Side-chain swaps in a minibinder against D-inositol 3-phosphate glycosyltransferase

The target is D-inositol 3-phosphate glycosyltransferase from Microbulbifer.

Target sequence: MFKIAIDARPLSSPTAGIGRYTRALVERLVHHDYEWYLYSHRPLVDESGLGSNVSIRTGSVRADSLSTLFAQAVFPVWARKDGIELFWSPRHHLPLLLGGAVAKVLTVHDLVWRHFPETMSRPGLLLERLLMPASIQSASSVIAVSNSTAEELRDAYPQECHKVTTVLEAPFLSPSQATSFGDYFLFLGTLEPRKNLQRLLEGYARYCSRVRAPLTLKICGAKGWGLPELERLLVQLGLEKKVELLGYLSDDALPGLYAGARALLMPSLYEGFGLPIVEAMSQGTPVLASRRGAMMEVAGDGGVLVDPESCEEIASALVTLSEDMSLVETLQEKASIRAGQFSWDNAAEQTLALFESLLSEHVTTTR

Starting binder: MLELVDKLMDAFWDIVYNFGDDDDDDDDEEREERKRKFEEFLDALEKVLDEFEGNRALLFKLVIETFAERMKDFAAKYNN

Backbone model:
Amino acid sequence: MFKIAIDARPLSSPTAGIGRYTRALVERLVHHDYEWYLYSHRPLVDESGLGSNVSIRTGSVRADSLSTLFAQAVFPVWARKDGIELFWSPRHHLPLLLGGAVAKVLTVHDLVWRHFPETMSRPGLLLERLLMPASIQSASSVIAVSNSTAEELRDAYPQECHKVTTVLEAPFLSPSQATSFGDYFLFLGTLEPRKNLQRLLEGYARYCSRVRAPLTLKICGAKGWGLPELERLLVQLGLEKKVELLGYLSDDALPGLYAGARALLMPSLYEGFGLPIVEAMSQGTPVLASRRGAMMEVAGDGGVLVDPESCEEIASALVTLSEDMSLVETLQEKASIRAGQFSWDNAAEQTLALFESLLSEHVTTTR
Amino acid sequence: MLELVDKLMDAFWDIVYNFGDDDDDDDDEEREERKRKFEEFLDALEKVLDEFEGNRALLFKLVIETFAERMKDFAAKYNN
């Protein structure tokens, strides 16, 4: 029985994103007849429901800033002791010293460090600059979360392009029973260059001047030190009474928030997948998405596509989504259909098939 | 070139050799010492990345070779 190790550090944090990705895949993968090893720098948040074919190794390092160094130093030692035959990192870094006998799989969620290095913390940027290229070079296969991200990887690492396989993400949230057209626009994120909130707000201001009863814009995720700058921008644009800042909302509140929206607005300059798009569409909510990259890929027919650098296109799309109820009804139906094309069951099946292909190659070569 | 990678490895291993000594009850002085060591590691990493910007194949070779040599010592100490 083959022994598969997973970098389970994302399961030790309550944070969304890579933690949810890892949980969604791990809970499906571990039902298969392999010996699974979950490695982390500290205890997992929830170890319940795991079968007897799953072993967990954890350290006692509390500081998340040290977790990458822990993984580089300790995971290779554990993998040797456990006799690991395949190692999967669901995040951007593989332990560099796993050795040539271990099949290695890396998931790449985005290339933010290449496109928007100025938005990353210093530790994040410096570690990514070393470890992502090294990990791609050492990997047996690289999973990209979208075809757009796969294409970026092939362009950036042409000597490793044969390693790249697309496995799409899917929505995490349970469906809510939305039955109306929604009465607000929704944006998730903060004032950072990649999310393009400033141009969105400028387009929204134009929209507000063009319609009699503009829909409110709700912004979820604004927080902390960026909030005063956002509030100043709202005053400058005259939007204080049209924009509602929701701050942080729990996962329990998100399905209703998505389902109650007329549209999710995601005019980002760059995304590796664009998870909010598929989350909104899974609630029957259409999207306003950028006509580029993963956002265009994921949205499909479920939304209106705009040039994210054109405040005028953003404004015109908002007028249409506000006033053309026949179009909105069509887009709601298409969004639901599009969302159904994304499935964690399919993602797990494709991920497992990749593991099995690599393990089959290793048995043939070493035997 | 090799001197910079050796300094990076020194900073890295200074941090990781002390993982087993971490305690849930660390005081403010111990937290500040870990922050300082982590910043020293980041400074060394930045110098290596800047020096090797145009020659990544050499960088990865040197990092892997020096990392592997020190891993043998770490593995023995960690297991015993």
């Amino acid at each position: 029985m083959f022994k598969i190790a997973i970098d389970a550090r994302p399961l030790s944090s309550p944070t969304a994103g890579i933690g949810r990705y890892t949980r969604a895949l791990v809970e499906r993968l571990v039902h298969h007849d392999y010996e699974w090893y979950l490695y982390s720098h500290r205890p997992l948040v929830d170890e319940s429901g795991l079968g007897s074919n799953v072993s967990i190794r954890t350290g006692s390092v509390r500081a998340d800033s040290l977790s990458t160094l822990f993984a580089q130093a300790v995971f290779p030692v554990w993998a040797r002791k456990d006799g690991i035959e395949l190692f999967w990192s669901p995040r951007h870094h593989l332990p560099l010293l796993l050795g040539g006998a271990v099949a290695k799989v890396l998931t790449v969620h985005d290339l933010v460090w290449r496109h928007f290095p100025e938005t990353m913390s210093r530790p994040g940027l410096l570690l990514e600059r070393l470890l992502m290229p090294a990990s791609i070079q050492s990997a047996s296969s690289v999973i990209a979360v979208s075809n757009s991200t796969a294409e970026e990887l092939r362009d950036a690492y042409p000597q490793e392009c044969h390693k790249v396989t697309t496995v799409l993400e899917a929505p995490f949230l349970s469906p809510s029973q939305a039955t109306s057209f929604g009465d607000y626009f929704l944006f998730l994120g903060t004032l950072e260059p990649r999310k393009n909130l400033q141009r969105l707000l400028e387009g929204y201001a134009r929209y507000c001047s063009r319609v009699r009863a503009p829909l409110t814009l709700k912004i979820c995720g604004a927080k902390g030190w960026g909030l005063p700058e956002l509030e100043r921008l709202l005053v400058q644009l005259g939007l204080e009474k049209k924009v509602e800042l929701l701050g942080y909302l729990s996962d329990d509140a998100l399905p209703g928030l998505y389902a109650g929206a007329r549209a999710l607005l995601m005019p980002s300059l760059y995304e590796g997948f664009g998870l909010p798009i598929v989350e909104a569409m899974s609630q029957g909510t259409p999207v306003l998405a950028s006509r580029r990259g993963a956002m265009m890929e994921v949205a499909g027919d479920g939304g209106v596509l705009v040039d994210p650098e054109s405040c005028e296109e953003i404004a015109s799309a908002l007028v249409t989504l506000s006033e053309d109820m026949s179009l909105v009804e069509t887009l709601q139906e298409k969004a639901s259909i599009r969302a159904g094309q994304f499935s964690w069951d399919n993602a797990a099946e494709q991920t497992l098939a990749l593991f099995e292909s690599l393990l089959s190659e290793h048995v043939t070569t070493t035997r | 070139m090799l001197e910079l990678v050796d300094k990076l490895m020194d900073a890295f291993w200074d941090i990781v050799y002390n993982f087993g000594d971490d305690d849930d009850d660390d005081d403010d002085e111990e937290r500040e010492e870990r922050k300082r060591k982590f910043e020293e590691f980041l400074d060394a990493l930045e110098k290596v990345l800047d020096e090797f910007e145009g020659n990544r194949a050499l960088l990865f070779k040197l990092v892997i070779e020096t990392f592997a040599e020190r891993m043998k010592d770490f593995a023995a100490k960690y297991n015993n």

Every structure and binding outcome here is a computed prediction, with no measurement behind it.

The first variant makes four swaps in the starting binder, our initial parent: Phe12→Met, Asp43→Glu, Phe60→Tyr and Tyr78→Gln. Phe12 touches target Leu69, Gln72 and Ala73; Asp43 pairs with target Arg122; Phe60 covers target Leu130, Pro133 and Ala134; and Tyr78 meets target Val77. Computed binding goes down sharply. No reliable complex emerges, and although disturbed aromatic packing is a plausible cause, no single swap can be blamed.

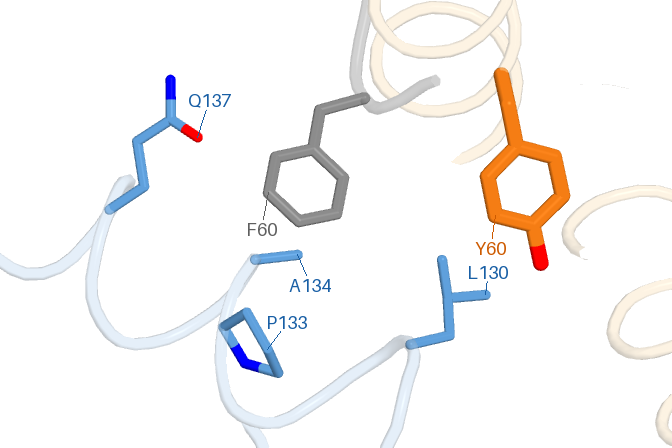
Phe60→Tyr overlaid on the parent's pose, with the old side chain gray, the new one orange, and target Leu130, Pro133, Ala134 and Gln137 blue. Dashes in these pictures mark polar contacts in a single prediction; some don't hold up in repeat predictions, and the text doesn't count them.

Glu46→Arg changes a residue in the binder's second helix that forms a salt bridge with target Arg122 and leans on target Leu126. The swap is expected to hurt badly. The model cannot place this variant with confidence, probably because reversing the charge turns attraction to Arg122 into repulsion.

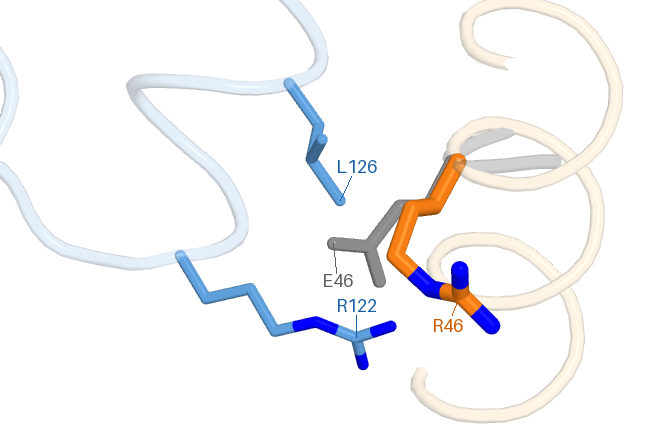
Glu46→Arg overlaid on the parent's pose, beside target Arg122 and Leu126.

Leu45→Tyr alters the neighboring position, where leucine nestles among target Leu126, Leu127 and Leu130. This variant comes out far behind in the prediction. Its contacts are uncertain, but a larger ring tipped with a hydroxyl likely fits poorly in this nonpolar cluster.

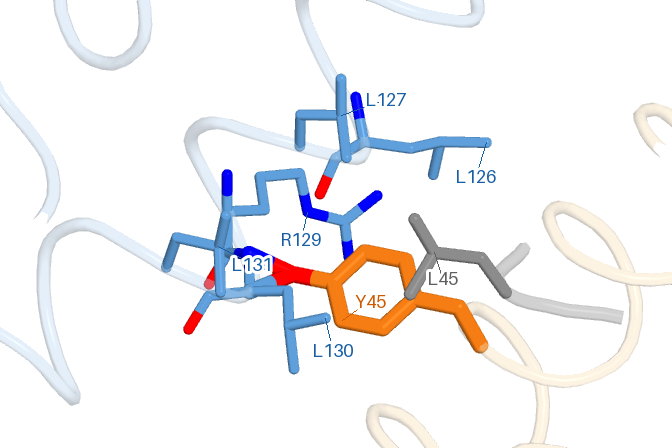
Leu45→Tyr among target Leu126, Leu127, Arg129, Leu130 and Leu131.

Phe67→Met, in the binder's third helix, replaces a ring lying against target Gln72 and Leu97. Computed binding goes up, and this variant becomes the parent. Methionine keeps the Leu97 contact and gives up Gln72. The contacts alone do not explain the gain, though a slimmer, flexible side chain may settle more easily here.

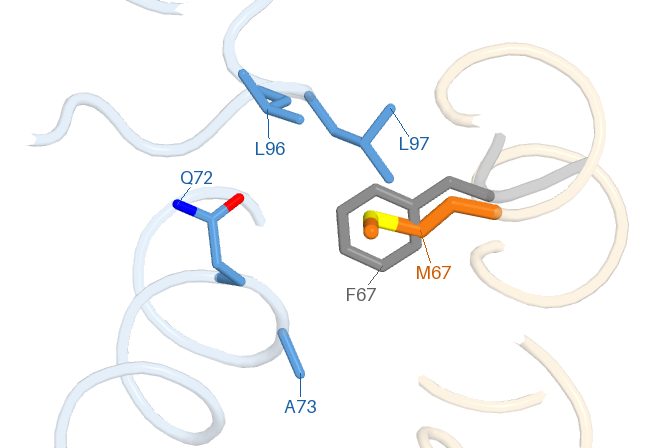
Phe67→Met near target Gln72, Ala73, Leu96 and Leu97.

Leu42→Asn changes a second-helix residue that rests on target Pro123 and Leu126. The variant is much less likely to bind, by the model, and has no dependable bound arrangement. Asparagine is polar and a poorer helix former, so it probably sacrifices hydrophobic contact and may also loosen the helix.

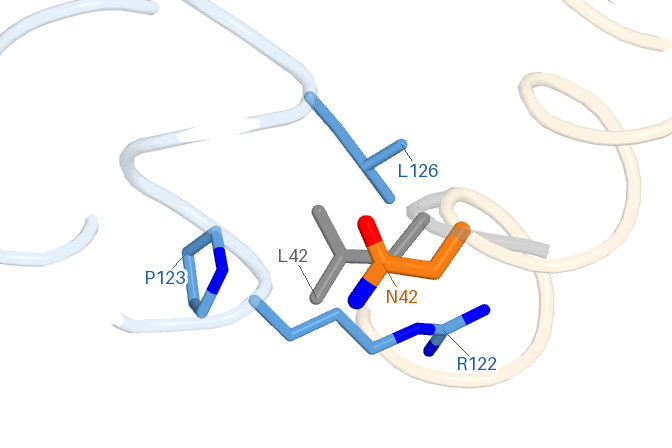
Leu42→Asn overlaid on the parent's pose, with target Arg122, Pro123 and Leu126.

The next variant combines Val16→Gln, Leu42→Lys, Leu49→Tyr and Leu59→Phe. In the parent, Val16 touches target Ala73; Leu42 meets target Pro123 and Leu126; Leu49 spans target Leu126, Arg129 and Leu130; and Leu59 also reaches Leu130. The set is computed to be strongly unfavorable, leaving the binder's placement unresolved. Putting polar or bulkier groups at these aliphatic positions may spoil the fit, but their separate effects are unknown.

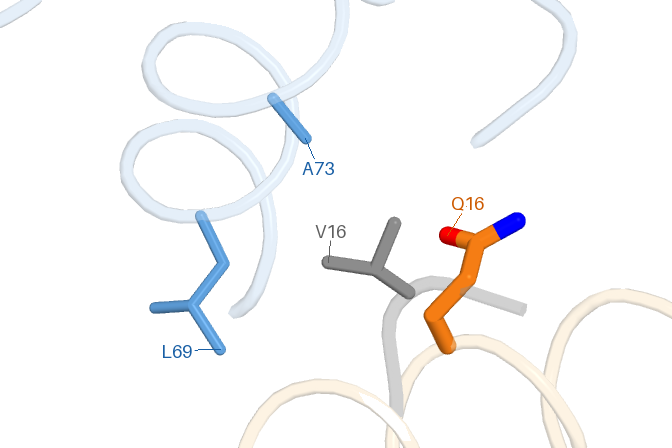
Val16→Gln overlaid on the parent's pose, near target Leu69 and Ala73.

Leu45→Phe, Glu46→Gln, Arg56→Ser and Phe74→Met come together. Leu45 sits in the target's leucine cluster, Glu46 pairs with target Arg122, Arg56 has no lasting partner, and Phe74 covers target Ala73, Val74 and Val77. Computed binding falls steeply, and no trustworthy contacts can be read. A ring at binder position 45 and loss of the acid at 46 echo earlier single swaps, so either could contribute.

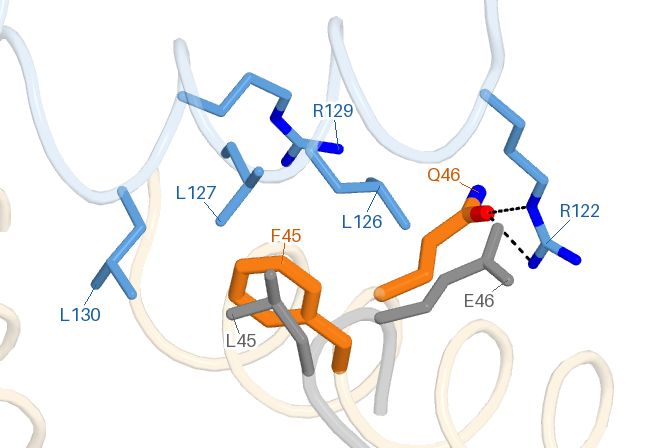
Leu45→Phe and Glu46→Gln with target Arg122, Leu126, Leu127, Arg129 and Leu130.

Phe74→Ser, on its own, replaces the third-helix ring over target Ala73, Val74 and Val77. It is expected to hurt greatly. Serine makes no persistent contact with the target, presumably being too short and polar to cover this hydrophobic patch.

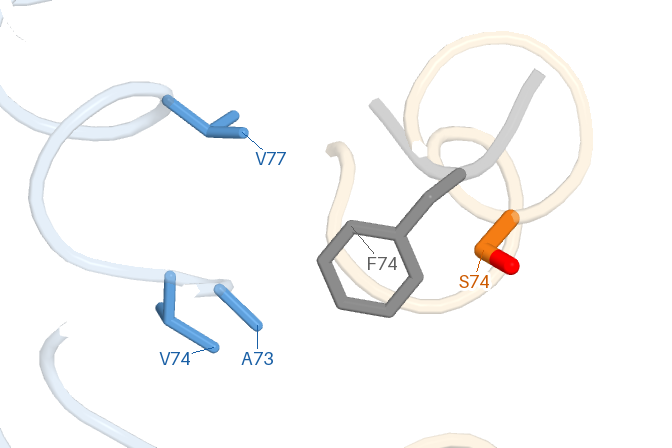
Phe74→Ser opposite target Ala73, Val74 and Val77.

Another variant carries Phe19→Tyr, Asp24→Tyr, Asp50→Tyr and Arg56→Lys. Phe19 lies against target Val61, Leu66, Leu69 and Phe70. Asp24 and Asp50 form salt bridges with target Arg62 and Arg129, respectively, while Arg56 has no regular contact. Predicted binding is about unchanged, and the parent stays. Tyr19 only grazes target Leu66, Tyr24 rests on Arg62 without the charge pairing, and neither Tyr50 nor Lys56 holds a contact. Elsewhere, binder Asp23 gains a hydrogen bond to the Arg62 backbone and binder Phe38 reaches target Leu69, which may offset the losses.

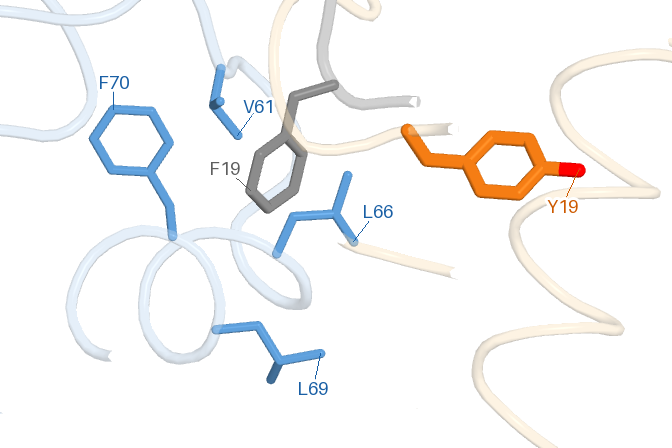
Phe19→Tyr with target Val61, Leu66, Leu69 and Phe70.

Met67→Leu revisits the binder position that touches target Leu97. The prediction comes out roughly level, so methionine is retained. Leucine makes the same contact, suggesting that either medium-sized nonpolar side chain suits this spot.

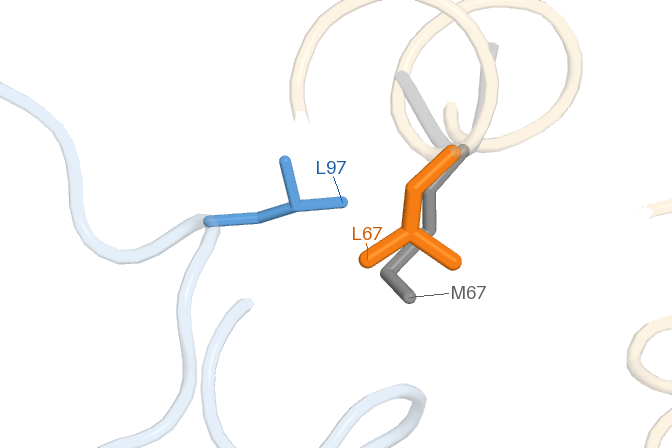
Met67→Leu beside target Leu97.

Glu39→Gln changes another second-helix acid paired with target Arg122. Computed binding hardly moves, and the swap is not carried forward. Glutamine forms a hydrogen bond to the same arginine, which seems an adequate substitute, perhaps because binder Asp43 and Glu46 still supply negative charge nearby.

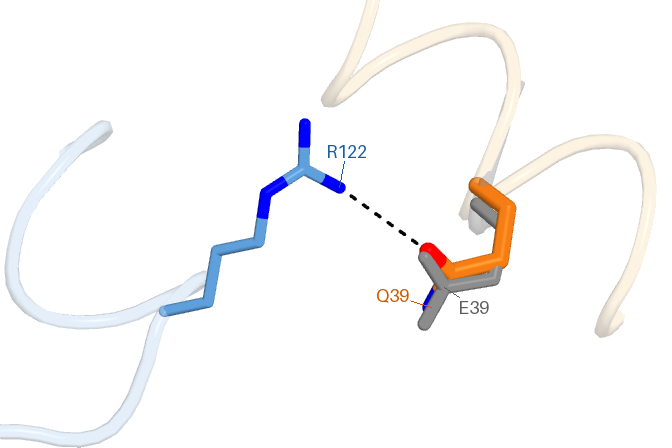
Glu39→Gln beside target Arg122.

Phe19→Tyr returns alongside Glu39→Lys, Leu42→Lys and Phe60→Leu. The parent's Phe19 occupies the patch around target Leu66 and Phe70; Glu39 pairs with target Arg122; Leu42 touches target Pro123 and Leu126; and Phe60 covers target Leu130, Pro133 and Ala134. The variant comes out far behind in the prediction, with no convincing binding geometry. Two lysines near Arg122 could repel it, although the other swaps may matter too.

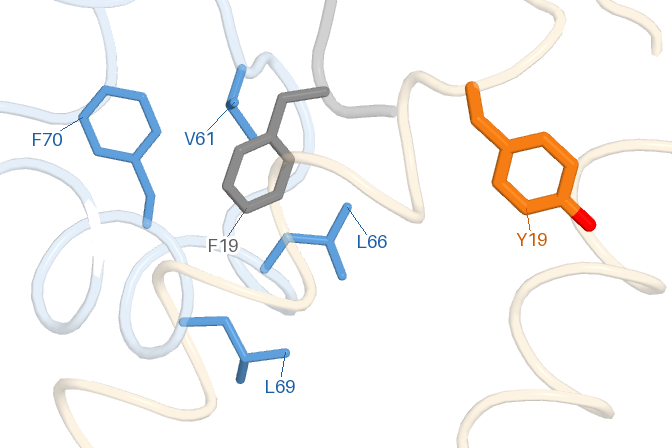
Phe19→Tyr overlaid on the parent's pose, among target Val61, Leu66, Leu69 and Phe70.

Val16→Ala, Asn18→Met, Arg56→Gln and Ala57→Asp alter the binder's first and third helices. Of the old residues, only Val16 consistently touches the target, at Ala73. The combination is computed to be favorable and becomes the parent. Asp57 now forms a hydrogen bond with target Gln137, Ala16 and Gln56 just brush target Ala73 and Arg129, respectively, and Met18 has no stable partner. Binder Phe19 picks up Ala73 as binder Trp13 loses it, and binder Asp22 and Asp23 meet target Ser60 and Val61. The new hydrogen bond, less positive charge near Arg129, or a resettled first helix could each help, but none is tested alone.

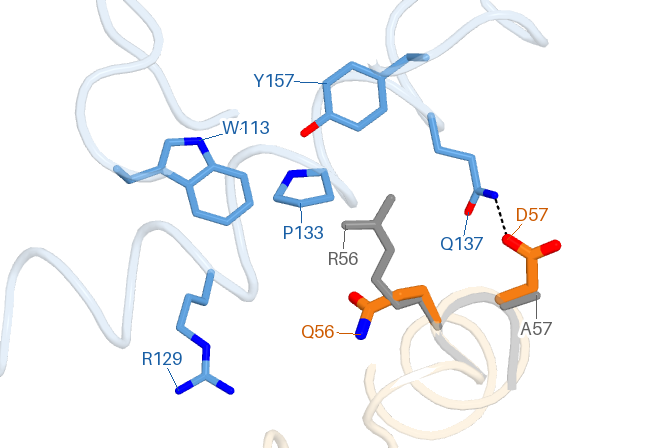
Arg56→Gln and Ala57→Asp with target Trp113, Arg129, Pro133, Gln137 and Tyr157.

Phe12→Trp, Leu45→Tyr, Glu46→Asp and Asp50→Trp are made on this parent. Phe12 contacts target Leu69, Gln72 and Ala73, Leu45 sits in the leucine cluster, and the two acids pair with target Arg122 and Arg129. By the model, the variant is far less likely to bind, and its position on the target is uncertain. Leu45→Tyr was strongly unfavorable alone and is a reasonable suspect, though the tryptophans and the shorter acid may add to the loss.

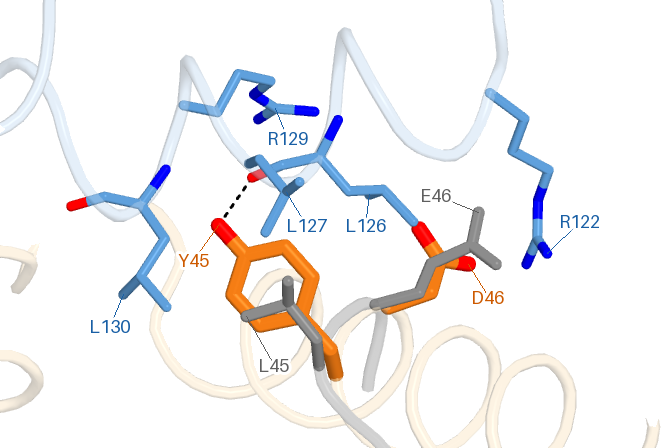
Leu45→Tyr and Glu46→Asp with target Arg122, Leu126, Leu127, Arg129 and Leu130.

The best design overall carries Phe67→Met together with Val16→Ala, Asn18→Met, Arg56→Gln and Ala57→Asp. It comes out far ahead of the start in the prediction, with a confidently modelled interface.

Final binder: MLELVDKLMDAFWDIAYMFGDDDDDDDDEEREERKRKFEEFLDALEKVLDEFEGNQDLLFKLVIETMAERMKDFAAKYNN

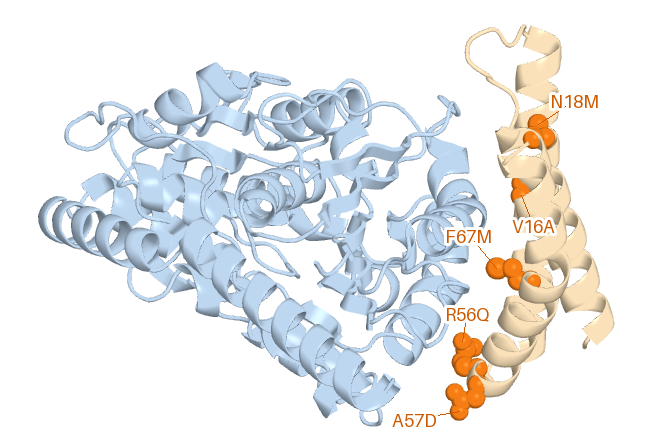
The final complex, with the target pale blue, the binder pale orange, and side chains that differ from the start as orange spheres.

For this target, the predictions favor a hydrophobic binder face edged with acids. Single swaps give the clearest support to binder Leu42 and Leu45 against the target helix bearing Leu126, to Glu46 opposite target Arg122, and to a large nonpolar residue such as Phe74 over target Ala73, Val74 and Val77. Binder position 67 does better with methionine or leucine than with phenylalanine. Binder Phe12, Phe19, Leu49 and Phe60 extend the modelled nonpolar face, though their individual worth is untested.

The edges appear more forgiving. Binder position 39 accepts an amide, the salt bridges from 24 and 50 can be lost in one combination, and Ala16 and Asp57 belong to a favorable set. The predictions argue against aromatic bulk at binder position 45, small polar residues at 42 or 74, and positive charge facing target Arg122.